# Side-chain substitutions in a minibinder against a STAS/SEC14 domain

The binder covers a patch of helices, strands and loops on a bacterial STAS/SEC14 domain-containing protein, a surface that mixes aromatic and aliphatic side chains with polar and charged ones. The binder has 66 residues, arranged as three helices and a C-terminal loop.

Target sequence: MTIDVKGWPIVQMCFRGVITQPQFEHWLATLTDCIARNEPFAVITLSEEPLTLPDGYRQLEAVWYKQYKQPFASACKGLARIASDDAQFAKLNTPAMHKAWGCPYFVCRDLASAERWAAEQL

Starting binder: MTEEERRELEREAERVAEIYAREEERKGRSPEEARRLAERFKDDYIEYFEKHGLVAAFEYGFFSPN

In silico complex, binder last:
């Protein structure tokens, strides 16, 4: 309910509500499972307000990324982020954010744009 | 991180913080609270990349602070 993951090879991930540490860890395991398929895929992310992440989530992500950043960048052909307003769009669409990913990266305002772009990367 | 990279990161953060504060005010938040949230974002953004480098931006990119 808090993290909804669906679809393949375009994997849509929706984040909402109060995410617990076990739910966050399960989501990271789901990302690992995507990589383990050894097939190209793309990811679309969107968040609903309100969203609360567990204490220490950045550390959990950091541990995961040290191990999985390179395999993720190899298998994921595109990451599209859906922003709900101009502030979120600006935060996600910085030059630093574009450099952070080892795959093509796109920020948009609606699902149709995200789906079209993601399909083009596959 | 080079001095030039840090200055560009600061300019990016300031540009985003201005947009963030305006949007929060348009949504009805007080000017004081909007500025506080925007300053917190700016400080967190700069501090995170200074401490962890551009590689660690990967971790920051999935979620922003509340």
């Amino acid at each position: 309910m808090t993290i909804d993951v669906k679809g393949w090879p375009i994997v849509q991930m929706c984040f909402r509500g109060v995410i617990t540490q076990p739910q966050f860890e399960h989501w990271l395991a789901t990302l690992t499972d995507c990589i383990a398929r050894n097939e190209p895929f793309a990811v679309i992310t969107l968040s609903e307000e309100p969203l609360t992440l567990p204490d220490g989530y950045r550390q959990l992500e950091a541990v995961w990324y040290k191990q999985y950043k390179q395999p993720f960048a190899s298998a994921c052909k595109g990451l599209a982020r859906i922003a709900s307003d101009d502030a979120q769009f600006a935060k996600l669409n910085t030059p630093a954010m574009h450099k952070a990913w080892g795959c093509p990266y796109f920020v948009c305002r609606d699902l149709a744009s995200a789906e079209r772009w993601a399909a083009e990367q596959l | 991180m080079t001095e030039e990279e840090r200055r560009e990161l600061e300019r990016e953060a300031e540009r985003v913080a201005e947009i963030y504060a305006r949007e929060e005010e348009r949504k009805g938040r007080s000017p004081e609270e909007a500025r506080r949230l925007a300053e917190r974002f700016k400080d967190d953004y700069i501090e995170y990349f200074e401490k962890h480098g551009l590689v660690a931006a990967f971790e920051y990119g999935f979620f922003s602070p509340n």

All structures here are computed, and all effects on binding are estimates that no experiment has tested. Each design is made from, and compared with, the template, meaning the best design so far. Substitutions always refer to the binder.

## The binder's helices

Y48E+A57P changes helices 2 and 3. The starting binder has no reliable placement on the target, so neither old residue has assignable contacts. For binding to the target, the pair is predicted to be detrimental. The new design is not reliably placed either. Proline lacks a backbone NH and may strain helix 3, but its effect cannot be separated from the exchange of a ring for a negative charge.

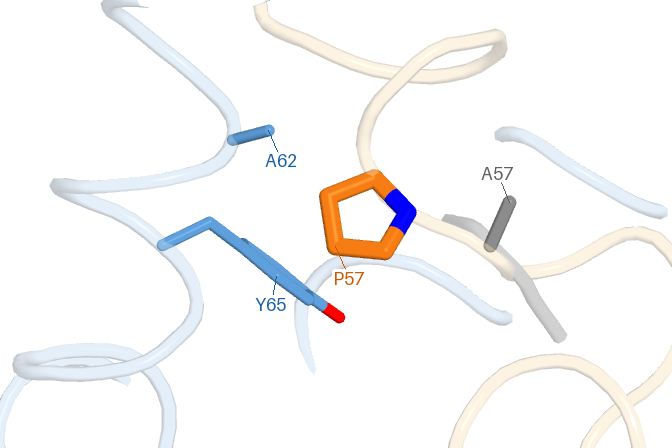
A57P near target A62 and Y65, with the old binder overlaid on the new pose; close-ups show old side chains in gray, new ones in orange and target residues in blue. The close-ups each come from a single predicted structure, whose polar contacts are dashed; the text follows the consensus of the predictions, so the two can differ.

I19A shortens a helix 1 side chain whose partners are likewise unknown. The binder with I19A is expected to bind less avidly than the template. Its position remains uncertain, so the loss of nonpolar surface is only a possible explanation.

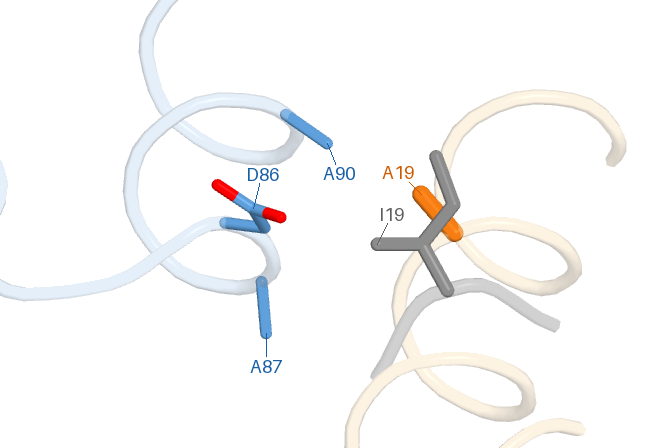
I19A with target D86, A87 and A90.

L9I swaps another helix 1 residue, also without defined contacts, for its isomer. Incorporating L9I is predicted to boost affinity. The binder now takes a definite position, in which I9 grazes target A96. So light a contact does not explain the gain, and the effect may be indirect. L9I enters the template.

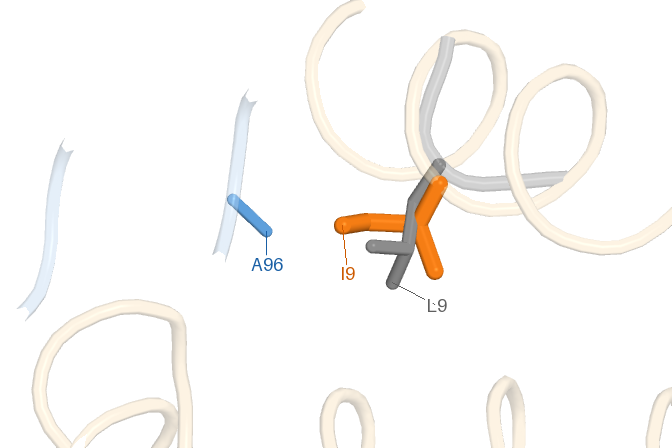
L9I beside target A96.

## The C-terminal loop and helix 3

S64D+P65L alters the loop, where S64 brushes target L53 and Y57 and P65 has no persistent partner. For binding to the target, the pair is computed to be roughly neutral. D64 still brushes target Y57, L65 finds no lasting contact, and binder Y60 leaves target R58. Both positions seem to contribute little in this pose, and the template is unchanged.

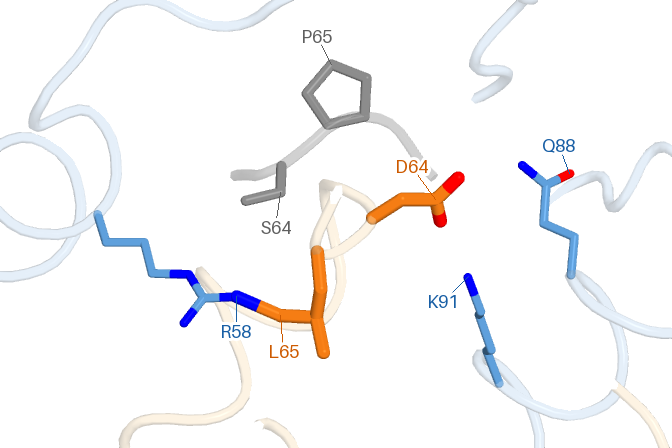
S64D+P65L with target R58, Q88 and K91, the old binder overlaid on the new pose.

F63G removes a loop ring that rests against target F24, W27 and E61. The binder with F63G is expected to bind about as avidly as the template. The pose shifts, leaving G63 in marginal contact with target K91. Binder F58 trades target Y65 for W27 and L31, and binder V55 settles against target Y65. Binder F62 loses target W27, and binder G61 loses its backbone hydrogen bond to target R81. Gains and losses may cancel, and the template keeps F63.

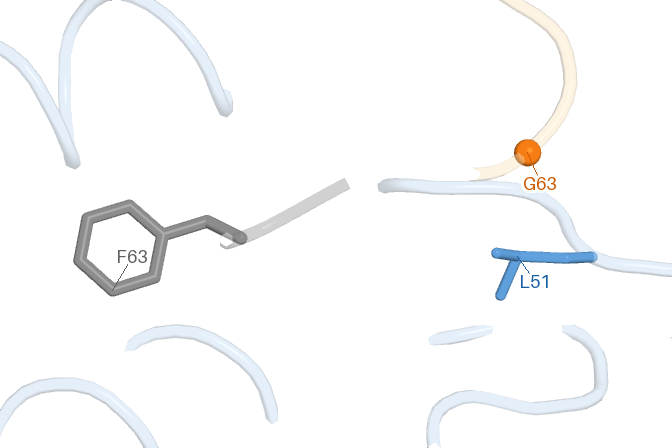
F63G near target L51, with the old binder overlaid on the new pose.

F58M+F63L replaces that same ring along with F58 of helix 3, which sits against target W64, Y65, F72 and W101. Incorporating the pair is predicted to reduce affinity. The binder no longer has a dependable pose. Since position 63 tolerates even glycine, F58M is the likelier cause: a flexible methionine may fit these aromatic neighbors less well than a flat ring. It is not tested alone, however.

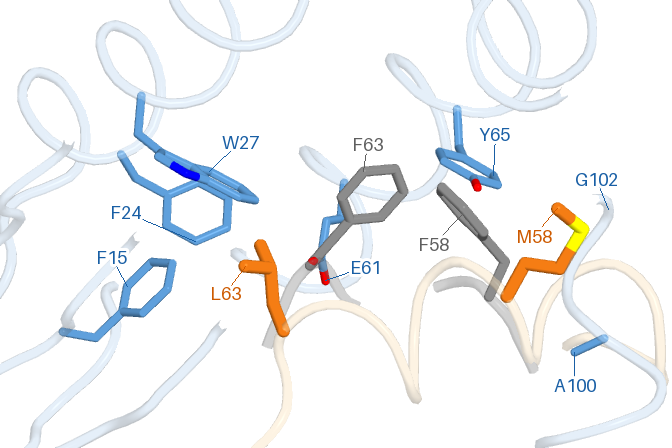
F58M+F63L with target F15, F24, W27, E61, Y65, A100 and G102.

## Helical contacts across the patch

I19L+Y20E+A57L changes three packing residues. In helix 1, I19 meets target D86 and A90, and Y20 meets target A87; in helix 3, A57 lies against target A100. For binding to the target, the combination is predicted to be strongly detrimental. The placement becomes uncertain. E20 may bring negative charge too near target D86, and L57 may crowd a space suited to a methyl group, but no single substitution can be blamed.

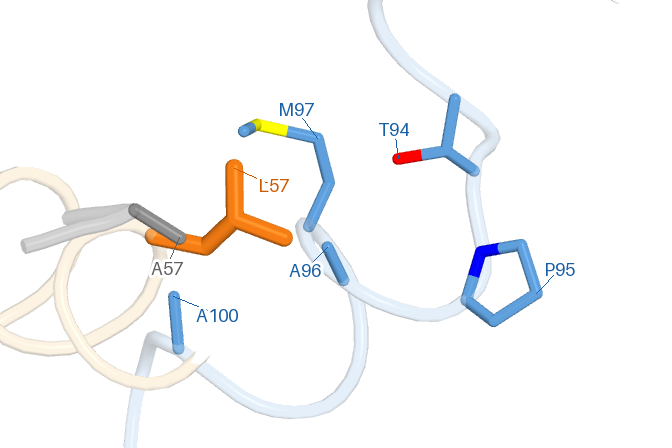
A57L with target T94, P95, A96, M97 and A100, the variant overlaid on the template's pose.

D44A+F62I affects D44 of helix 2, which forms a salt bridge with target R58, and F62 of helix 3, which contacts target W27 and W101. The binder with this pair is expected to bind far less avidly than the template. No clear pose survives. Alanine cannot pair with arginine, and isoleucine offers the tryptophans no ring, so either loss or both could be responsible.

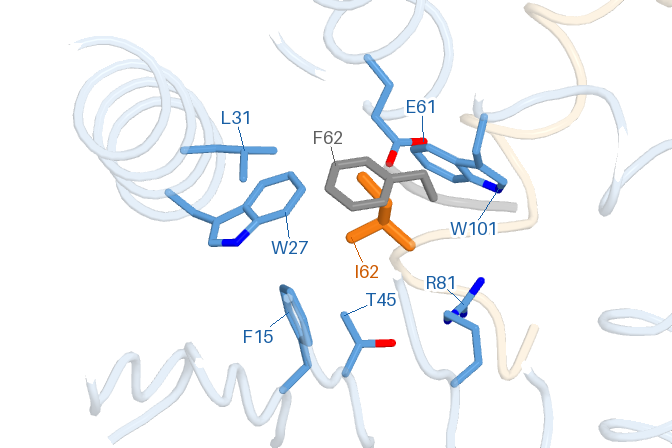
F62I with target F15, W27, L31, T45, E61, R81 and W101.

I19A+L54G+E59G trims three side chains. I19 lies on target D86 and A90, while in helix 3, L54 skims target A96 and E59 leans on target A62 and Y65. Incorporating all three is predicted to reduce affinity. The new contacts cannot be reliably assigned. I19A is already unfavorable alone in the starting binder, and two added glycines could loosen helix 3, though their individual effects are unresolved.

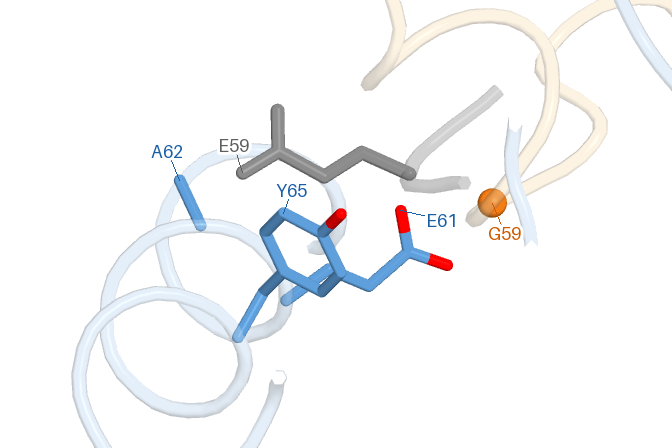
E59G with target E61, A62 and Y65, the variant overlaid on the template's pose.

Y45F removes only the hydroxyl from a helix 2 tyrosine that hydrogen-bonds to target T94. For binding to the target, Y45F is predicted to be detrimental. The binder again lacks a settled position. Because the ring is retained, the result suggests that this hydrogen bond helps locate helix 2.

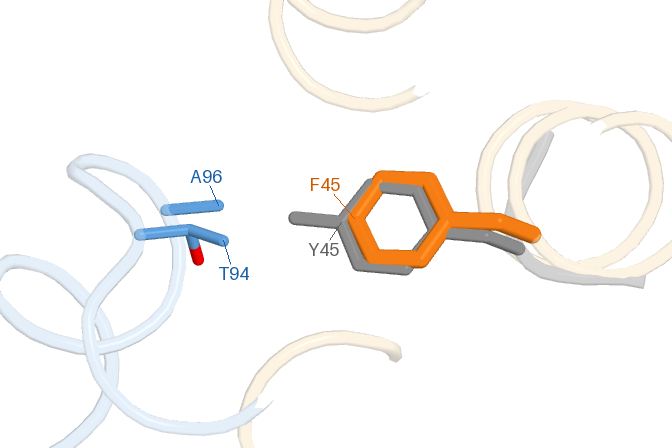
Y45F with target T94 and A96.

F41W+V55A+E59H spans helices 2 and 3. F41 rests on target K91, V55 only grazes target Y65 and K69, and E59 contacts target A62 and Y65. The binder with all three is expected to bind far more avidly than the template. W41 stays on target K91, A55 fits against target A62 and Y65, and H59 now meets target Y57 and E61. Binder Y48 gains a hydrogen bond to the backbone of target R58, binder A57 reaches target M97, and binder F58 reaches target W27, while binder Y60 leaves target R58.

The smaller A55 may let helix 3 sit closer, H59 removes a negative charge near target E61, and W41 offers the lysine a broader ring. The credit cannot be divided, and all three join the template.

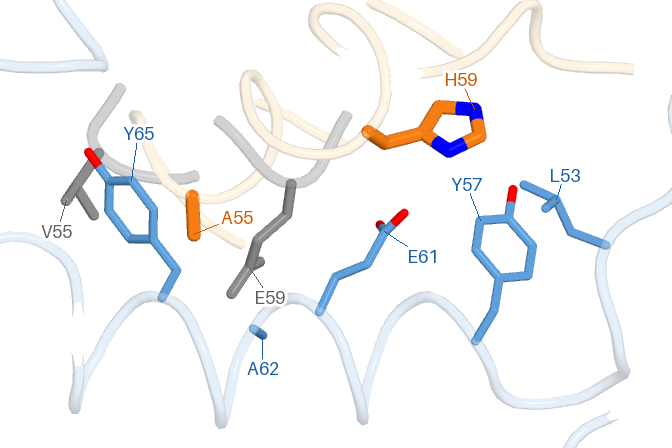
V55A+E59H with target L53, Y57, E61, A62 and Y65, the old binder overlaid on the new pose.

## The hydrophobic center and its charged edges

F63G is now made in the updated template, where F63 contacts target F15, F24, W27, L51 and L53. Incorporating it is predicted to leave affinity about the same. G63 retains only faint contact with target L51 and L53. The contacts do not explain why so much packing is dispensable, but the result agrees with the earlier F63G design. The template retains F63.

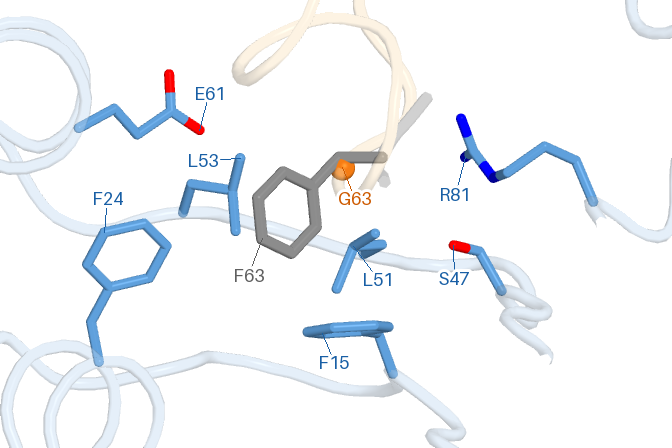
F63G with target F15, F24, S47, L51, L53, E61 and R81.

V16R+D44K introduces two positive charges. V16 of helix 1 nestles against target A90 and K91, and D44 pairs with target R58. For binding to the target, the pair is predicted to be strongly detrimental. The binder loses its defined placement. Each new charge would face a positive target residue, making repulsion a plausible cause. Both designs that replace D44 fare much worse, although each carries a second substitution.

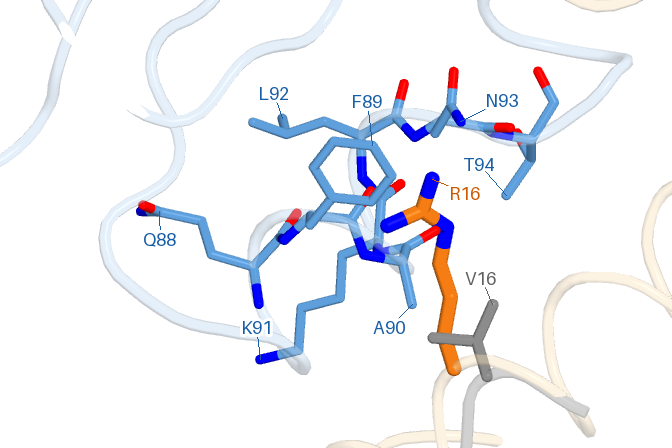
V16R with target Q88 through T94, the variant overlaid on the template's pose.

H52Y+L54G changes the junction of helices 2 and 3, where H52 lightly touches target A62 and L54 lies against target A100. The binder with this pair is expected to bind more avidly than the template. Y52 packs against target R58 and A62, while G54 just skims target Y65 and A100. Binder F58 gains target F72, binder F62 gains target M13, and the backbone of binder G61 hydrogen-bonds to target T45. Binder Y48 loses its hydrogen bond to target R58, binder F49 leaves target A96, and binder F58 leaves target W27.

The larger ring at 52 probably covers the arginine better. L54G also appears in an unfavorable combination above, so its own value is uncertain. Both substitutions are carried forward.

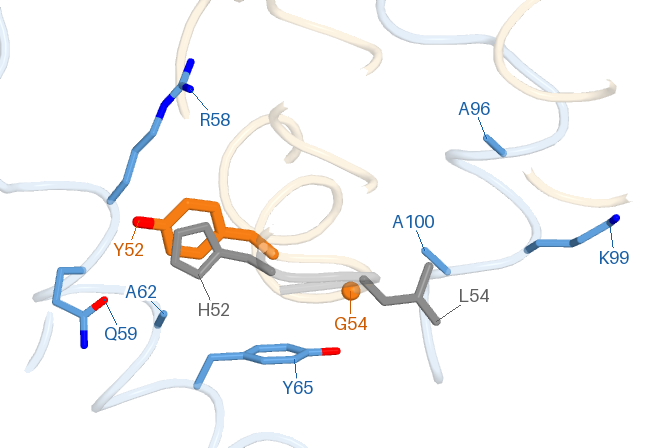
H52Y+L54G with target R58, Q59, A62, Y65, A96, K99 and A100.

F58E+S64Q replaces F58, now surrounded by target L31, E61, W64, Y65, F72 and W101, and S64, which hydrogen-bonds to the side chain and backbone of target S47. Incorporating the pair is predicted to reduce affinity sharply. The pose shifts: E58 touches target Y65 and forms a salt bridge with target K69, while Q64 moves to target K91 and L92. Binder E23, F49 and H59 gain contacts with target D85, A96 and A62, respectively, but binder Y52 leaves target R58 and binder A55 leaves target A62 and Y65. A carboxylate probably cannot replace a ring in this largely hydrophobic pocket, though the lost serine bonds may also matter.

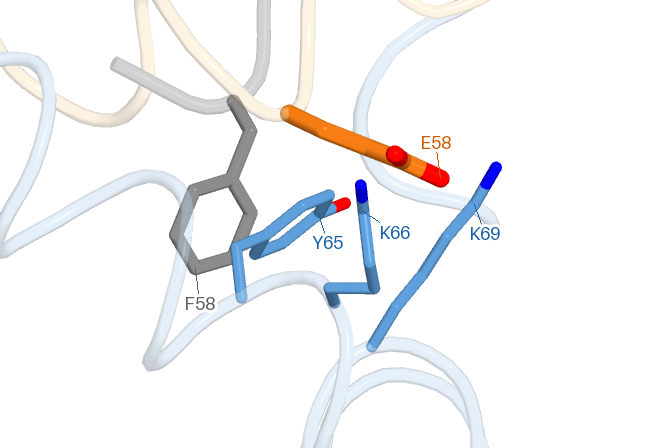
F58E with target Y65, K66 and K69, the old binder overlaid on the new pose.

R15A+Y20V shrinks two helix 1 residues. R15 has no lasting target contact, and Y20 now rests on target K91. For binding to the target, the pair is predicted to be beneficial. A15 has no steady partner either, V20 keeps the contact with target K91, and binder F49 regains target A96. A compact nonpolar residue seems sufficient at 20, and alanine may support the helix, but the contacts do not show which substitution helps. Both enter the template.

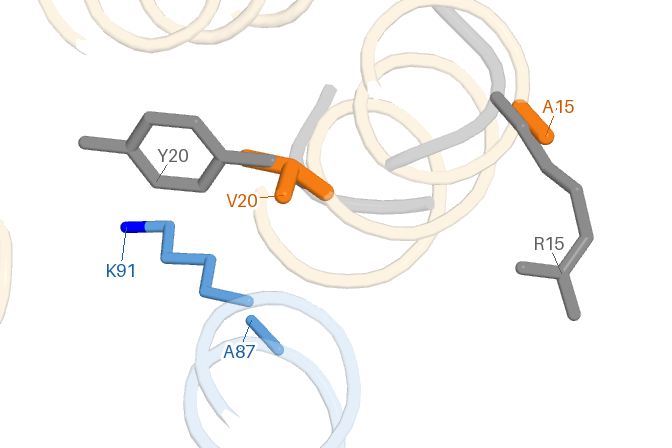
R15A+Y20V with target A87 and K91.

## The interface as a whole

The best design carries L9I+R15A+Y20V+F41W+H52Y+L54G+V55A+E59H. It has a confidently modeled interface and is predicted to bind far better than the starting binder.

Final binder: MTEEERREIEREAEAVAEIVAREEERKGRSPEEARRLAERWKDDYIEYFEKYGGAAAFHYGFFSPN

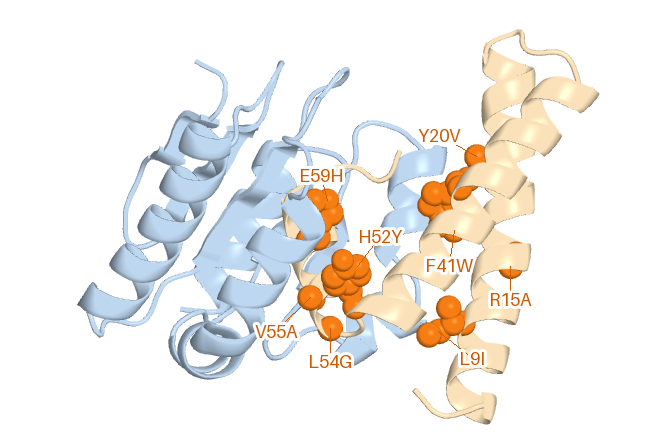
The final complex, with the target in pale blue, the binder in pale orange and side chains that differ from the start as orange spheres.

The predictions favor aromatic rings at binder positions 58 and 62. F58 sits among target L31, W64, Y65, F72 and W101, and F62 among target M13, F15, W27, L31, L79 and W101. Backbone hydrogen bonds from binder Y60, G61 and F63 to target R81 support this center, while the F63 side chain appears dispensable. Nearby, the favored design has small residues at 55 and 57, histidine at 59 hydrogen-bonded to target E61, and tyrosine at 52 against target R58.

On helix 2, the predictions favor an acid at 44 facing target R58 and a tyrosine hydroxyl at 45 for target T94. Nonpolar binder V16, I19, V20 and W41 cover target A90 and K91. Salt bridges from binder E8 to target K99 and binder K27 to target D85 complete the edge, though neither is probed by substitution.

Changes to avoid, as judged from the models, are alanine at 19, loss of the hydroxyl at 45, nonaromatic residues at 58 or 62, positive charge at 16 or 44, glutamate at 20 or 48, and proline or leucine at 57. Only the first two are tested alone; the rest are inferred from combined substitutions.